Side-chain edits in a minibinder for gluconate 5-dehydrogenase

The target is a bacterial gluconate 5-dehydrogenase, and the sequence used here may cover only part of the enzyme. Its binding site combines an exposed strand edge, a largely hydrophobic helix face and neighbouring loops.

Target sequence: MVDFSLKGKVALITGASYGIGFAIATGMAEAGATIVFNDIKQELVDKGIAAYKEIGIKAYGYVCDVTNESQVNELVAKIEKEVGVIDILVNVCVPALCSKRFPELIPSSPSAIGK

Starting binder, 66 residues: YMEIFIRHEGKRYRLNPYIDNYFITIPIRIEDEHGNVERRVVRTPRPSTLPEFGDVIVEQFIRARR

The two are predicted to dock like this:
Amino acid sequence: MVDFSLKGKVALITGASYGIGFAIATGMAEAGATIVFNDIKQELVDKGIAAYKEIGIKAYGYVCDVTNESQVNELVAKIEKEVGVIDILVNVCVPALCSKRFPELIPSSPSAIGK
Amino acid sequence: YMEIFIRHEGKRYRLNPYIDNYFITIPIRIEDEHGNVERRVVRTPRPSTLPEFGDVIVEQFIRARR
Repeated sequence: MVDFSLKGKVALITGASYGIGFAIATGMAEAGATIVFNDIKQELVDKGIAAYKEIGIKAYGYVCDVTNESQVNELVAKIEKEVGVIDILVNVCVPALCSKRFPELIPSSPSAIGK
Repeated sequence: YMEIFIRHEGKRYRLNPYIDNYFITIPIRIEDEHGNVERRVVRTPRPSTLPEFGDVIVEQFIRARR
């Protein structure tokens, strides 16, 4: 699928070194998105970067335990500085953390749902 | 479990895909810049591979933009 409807968007996919997160990231990259992903340790991030490169995708990888609030805050700051403002968030397998950690992406006014 | 949040052209989208034996079901919540909410549900035959699943998710968002 090559239609570039996500061109110019930055996507963060959590835990996307492999598996379903990797598959979703691949689909978004084919639609033109810039891929950012994290995993809990550098070994997984390194493997993910290599896997994306093997299929022609340049992806930005970061070590982050998304259950840890201060690591998530640091991750977001790094991504905004090094890549850009996050437009797309894909959370896999950690529902309780999603709504608490990325309030600015959650639907509603800038200060309402995302609070 | 999976949640997808997308910000596009002043609107915010939330997709919560889930799979049963036969279908992917994607509830979609769309909020405009005024706070008005529209909800849609898309069902499509279950893809057999992970790459196909990723493609379906992206395609359904593209279609949901109208």

At the start, the binder's first strand pairs with the target backbone at Asp87, Leu89 and Asn91, while its helix lies against target Ile20, Ile24, Gly27 and Met28. All structures and binding outcomes here are computational predictions, with no experimental measurement behind them. Each candidate carries edits to the binder and is compared with the current lead, the best design so far.

Problem 1. Is F53Q, in the binder's helix, likely to make it stickier toward the target?

Solution. No, it is predicted to be far less sticky, so the starting design stays. Binder Phe53 rests against target Ile20 and Ile24, and a polar amide is probably a poor substitute for its ring on this greasy surface. The candidate cannot be placed reliably on the target, so its contacts are unknown.

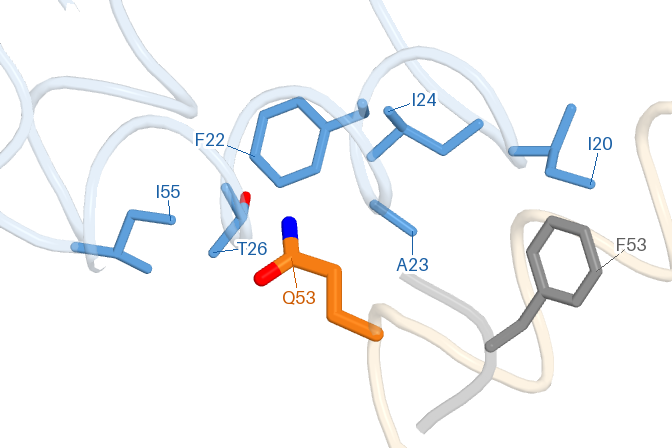
F53Q is overlaid on the earlier pose near target Ile20, Ala23 and Ile24, with the old side chain gray, the new one orange and target residues blue. Throughout, dashed lines are the polar contacts of just the one model drawn; the description keeps to bonds found in a majority of the models.

Problem 2. Is the helix edit G54W an improvement over the current lead?

Solution. No, it is a predicted step backward and is dropped. Binder Gly54 only grazes target Ala23 and Ile24, whereas tryptophan reaches target Leu6, Gly27 and Met28. The binder shifts, and among other changes its Phe53 leaves target Ile20. The bulky ring seems to gain its contacts at the expense of the existing fit.

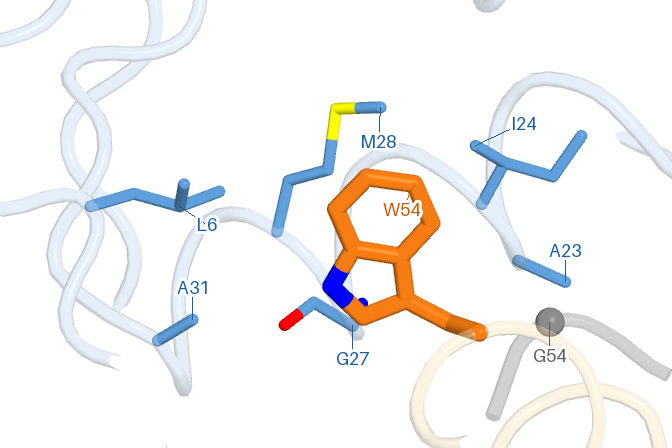
G54W is shown with target Leu6, Ala23, Ile24, Gly27 and Met28.

Problem 3. Suppose you might order the F61M candidate, edited farther along the helix. Does it bind better or worse than the current lead?

Solution. Better; predicted binding improves, and F61M is kept. Binder Phe61 lies against target Leu6, but Met61 meets target Met28 and Ile88. As the binder resettles, its Ile57 gains target Ile24 and its Ile62 takes up target Leu6, although a hydrogen bond to target Lys9 is lost. Flexible methionine may fit between the target's helix and strand more easily than a rigid ring.

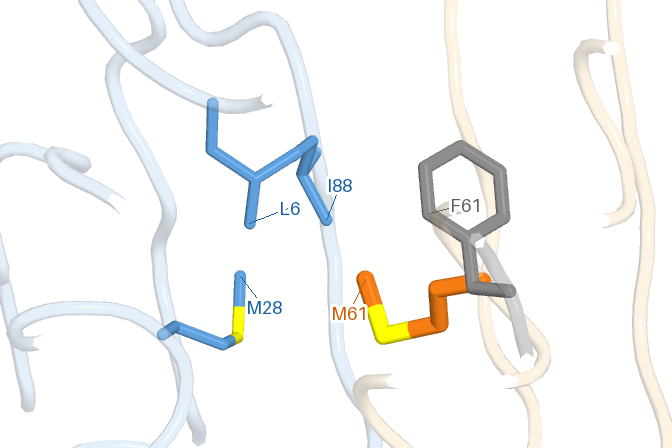
F61M is shown with target Leu6, Met28 and Ile88.

Problem 4. Is P51I+F53L+R66K worse at binding than the current lead?

Solution. No, it is computed to be equivalent, and the edits are not adopted. In the binder's helix, position 51 only brushes target Ala23 either way, and Leu53 keeps the contact that Phe53 has with target Ile20. Terminal position 66 has no lasting partner in either design. Set beside F53Q, this suggests that position 53 needs hydrophobic character more than an aromatic ring.

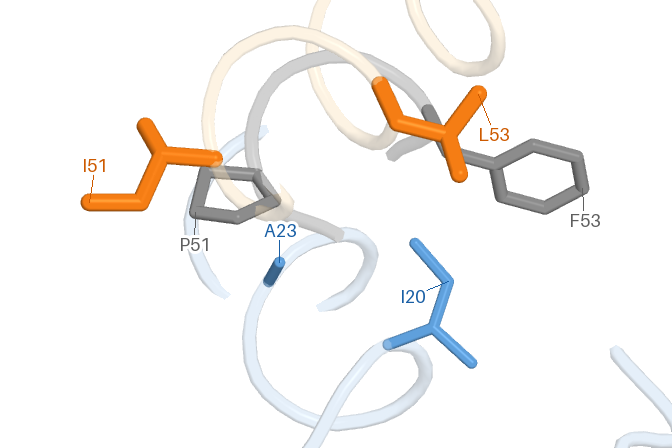
P51I+F53L is shown with target Ile20 and Ala23.

Problem 5. Does Y1S, at the binder's amino terminus, sacrifice binding strength?

Solution. No, predicted strength improves, and Y1S joins F61M in the current lead. Both residues skim target Asn91, Val92 and Cys93. Serine gives up faint contacts with target Pro95, Ala96 and Ser99 and brushes Val94 instead. These contacts do not explain the gain, though a large ring with no firm seat may be a burden.

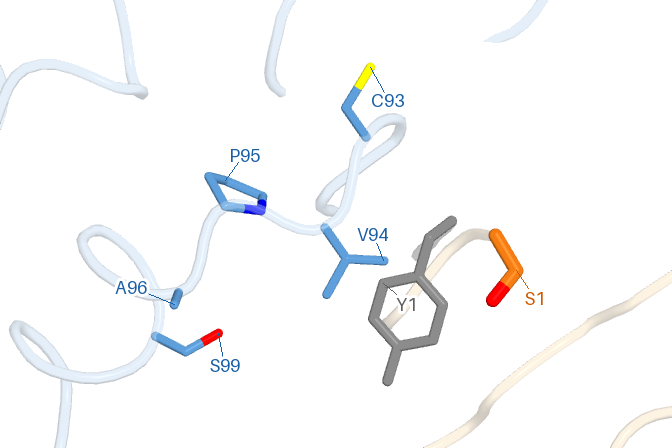
Y1S is shown with target Cys93, Val94, Pro95, Ala96 and Ser99.

Problem 6. Statement: the helix edit E59L would impair recognition of the target. True?

Solution. True, modelled recognition is severely impaired, and the edit is dropped. Binder Glu59 leans on target Met1, while leucine finds no stable partner. The binder moves, separating its Ile57 from target Ile24 and its Ile62 from target Leu6. An extra hydrophobic residue here may disturb how the helix sits.

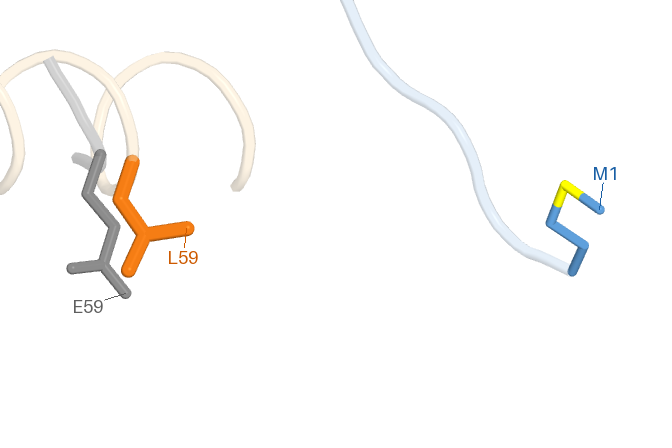
E59L is shown with target Met1.

Problem 7. Is S1I+M2T+Y13V likely to make the binder stickier?

Solution. No, it is expected to be far less sticky, and the current lead stands. Binder Ile1 gains a backbone hydrogen bond with target Cys93, but Thr2 hardly reaches target Ile24 and Val90, against which Met2 nestles. Position 13, in the binder's second strand, has no persistent target contact either way. The pose changes, and lost methionine packing is a plausible cause, though the edits' effects cannot be separated here.

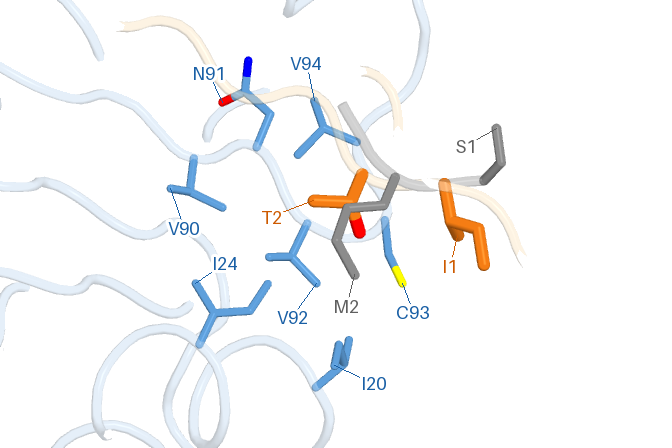
S1I+M2T is shown with target Ile20, Ile24, Val90 and Cys93.

Problem 8. Is Y13E an improvement over the current lead?

Solution. No, it is a large predicted step backward, so binder Tyr13 stays. Neither tyrosine nor glutamate holds a contact with the target, yet the binder shifts and its Ile62 loses target Leu6. Direct contacts offer no explanation. Tyr13 may support the binder's own fold, which would also fit the result for the candidate containing Y13V.

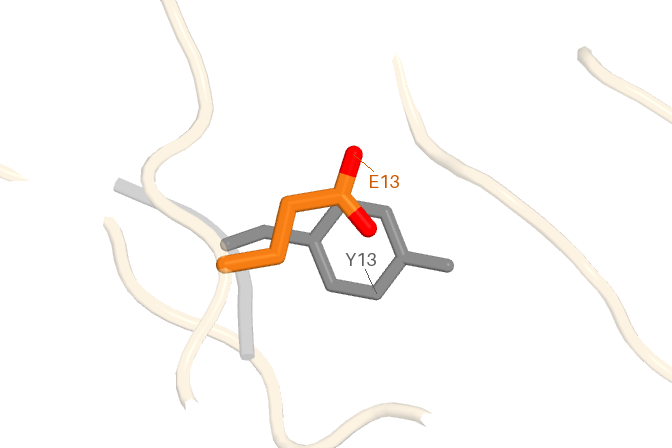
Y13E is shown with no target residue close enough to draw.

Problem 9. If you ordered E31Y, an edit in the third strand, should you expect better or worse binding?

Solution. Neither; predicted binding is about the same, and binder Glu31 stays. In this lead it only brushes target Ser108, and tyrosine finds no lasting partner, so little appears to be lost or gained.

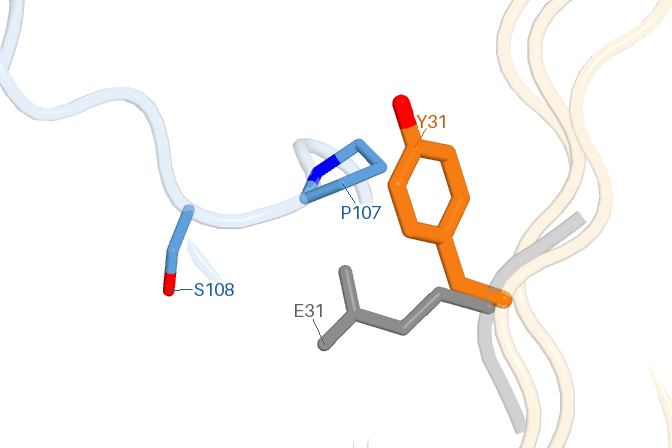
E31Y is shown with target Pro107 and Ser108.

Problem 10. Is the V37Y candidate, edited in the fourth strand, worse at binding than the current lead?

Solution. No, it is modelled as equivalent and is not carried forward. Binder Val37 has no regular target partner, while Tyr37 reaches target Ser109. Binder Arg12, Arg14 and Glu31 also gain contacts with target Ile106, Pro107 and Ser108, respectively. Added contacts along a loop need not improve predicted binding.

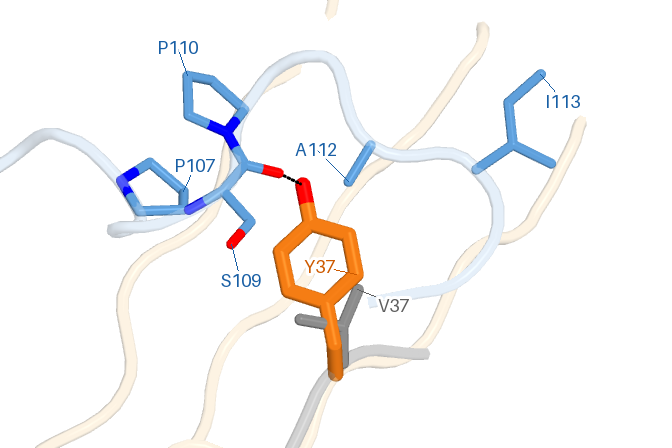
V37Y is shown with target Pro107, Ser109, Pro110 and Ala112.

Problem 11. Does M61L sacrifice binding strength?

Solution. Yes, predicted strength falls, and binder Met61 stays. Leucine gives up target Met28 and Ile88 and rests on target Leu6, as phenylalanine does. All three side chains are hydrophobic, so methionine's advantage probably comes from its long, unbranched shape.

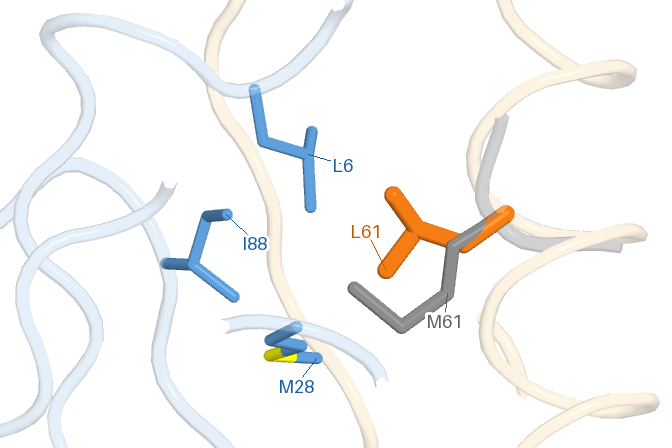
M61L is shown with target Leu6, Met28 and Ile88.

Problem 12. Statement: S1P+F5Y+F53Q would impair recognition of the target. True?

Solution. True, predicted recognition is greatly impaired, and none of the edits is kept. In the current lead, binder Ser1 touches the target only lightly, Phe5 lies against target Leu89 and Ile106, and Phe53 meets target Ile20. The candidate has no trustworthy bound arrangement to compare. F53Q is the main suspect because it has a similar effect alone.

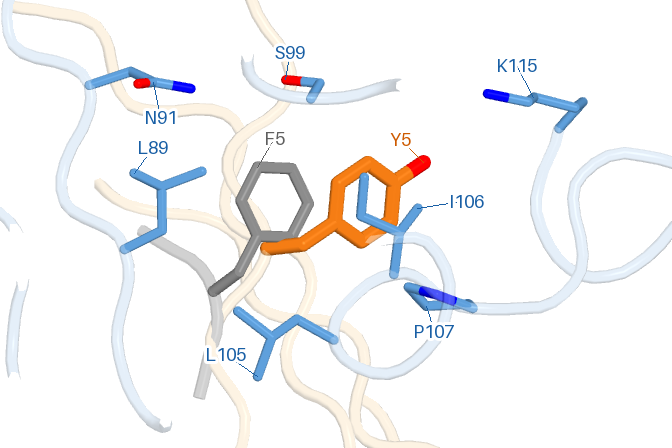
F5Y is overlaid on the earlier pose near target Leu89, Leu105, Ile106 and Pro107.

Problem 13. Is R14S+R29L+G54L likely to make the binder stickier?

Solution. No, it is computed to be much less sticky and is set aside. On the binder's strands, R14S removes a positive charge near target Lys115, and both Ser14 and the previously unengaged position 29 meet target Pro107. In the helix, Leu54 presses on target Ala23 and Ile24, while binder Leu50 loses target Gly19 and Ile57 loses target Ile24. Together with G54W, this hints that bulk at position 54 disrupts the helix's fit, though G54L is not tested alone.

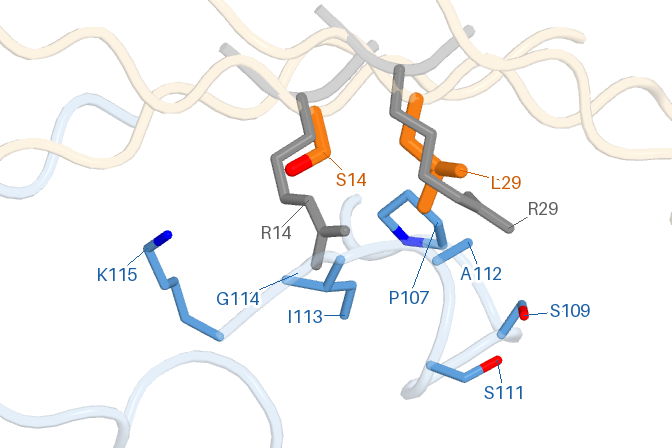
R14S+R29L is shown with target Pro107, Ala112, Ile113 and Lys115.

Problem 14. Is F5Y alone, in the first strand, an improvement over the current lead?

Solution. No, it is predicted to be on par, so binder Phe5 stays. Tyrosine preserves the backbone hydrogen bond to target Leu89 and the packing against target Leu89 and Ile106, adding Leu105 and Pro107. Either ring seems to suit this patch, making F5Y an unlikely cause of the loss with S1P+F5Y+F53Q.

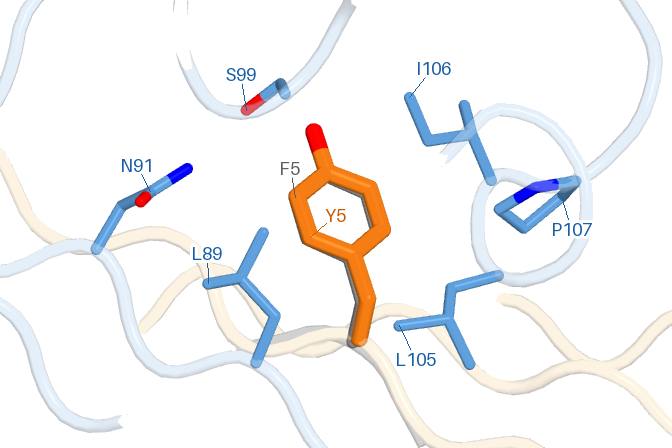
F5Y is shown with target Leu89, Leu105, Ile106 and Pro107.

Problem 15. Suppose you might order R29V+E59K+R65M. Does it bind better or worse than the current lead?

Solution. Better; modelled binding improves, and all three edits are kept. Binder Val29 meets target Ala112, where arginine has no steady partner. Near the helix end, Met65 trades arginine's hydrogen bond to the backbone of target Ser5 for packing against target Leu6. These hydrophobic contacts may help, but no single edit can be credited. Binder Lys59 loses target Met1 just as Leu59 does, so that loss alone is unlikely to explain E59L.

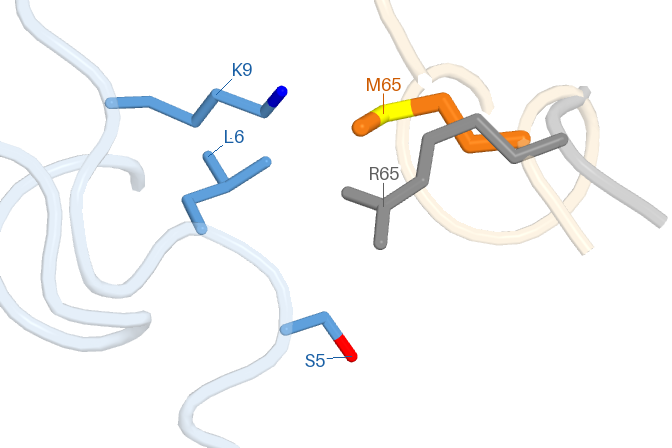
R65M is shown with target Ser5, Leu6 and Lys9.

Problem 16. Is F5G+E31D+V58L worse at binding than the current lead?

Solution. Yes, it is predicted to be worse and is dropped. Binder Gly5 keeps the backbone bond to target Leu89 but loses the ring's packing against target Leu89, Ser99, Ile106 and Pro107. In this lead, binder Glu31 hydrogen-bonds to target Ser108 and Ser109, whereas the shorter Asp31 retains only its contact with target Pro107. In the helix, V58L exchanges target Ile24 for Val2. Any of these changes could contribute.

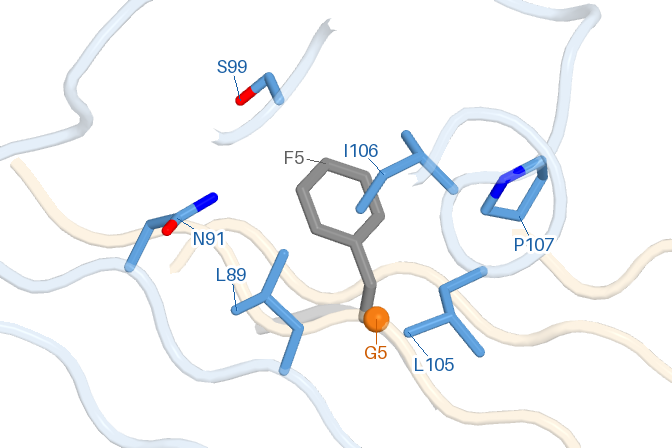
F5G is shown with target Leu89, Ser99, Ile106 and Pro107.

The best design overall carries Y1S+R29V+E59K+F61M+R65M. It is predicted to bind far better than the start, and its interface is modelled with confidence.

Final sequence: SMEIFIRHEGKRYRLNPYIDNYFITIPIVIEDEHGNVERRVVRTPRPSTLPEFGDVIVKQMIRAMR

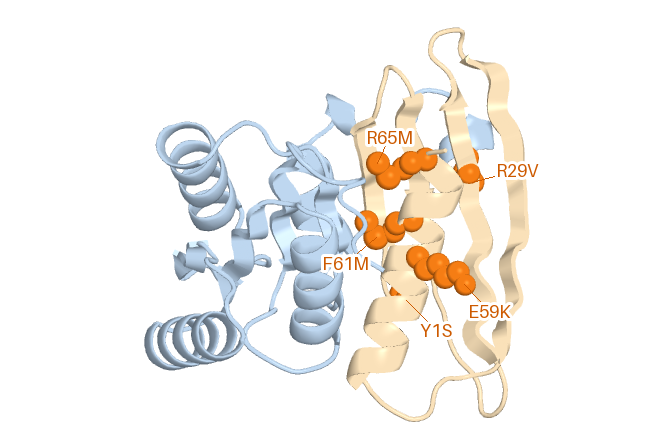
The whole final complex shows the target in pale blue and the binder in pale orange, with side chains that differ from the start as orange spheres.

The predictions favor a binder that pairs with the target's strand edge and covers the hydrophobic surface beside it. Binder Glu3, Phe5 and Arg7 supply the backbone pairing, and Arg7 adds a salt bridge to target Asp87. Hydrophobic Met2, Ile4 and Ile6 and an aromatic ring at position 5 provide the packing. Binder Arg12, Arg14, Glu31 and Arg39 offer hydrogen bonds along the target from Ile106 to Ile113, with Val29 and Val37 against target Ala112.

On the binder's helix, the predictions favor hydrophobic side chains at positions 50, 53, 57, 58, 62 and 65, with methionine at 61 and glycine at 54. At the amino terminus, they prefer serine to tyrosine. They argue against glutamine at 53, bulk at 54, leucine at 59 or 61 and replacing Tyr13, and less certainly against shrinking Met2 or Phe5.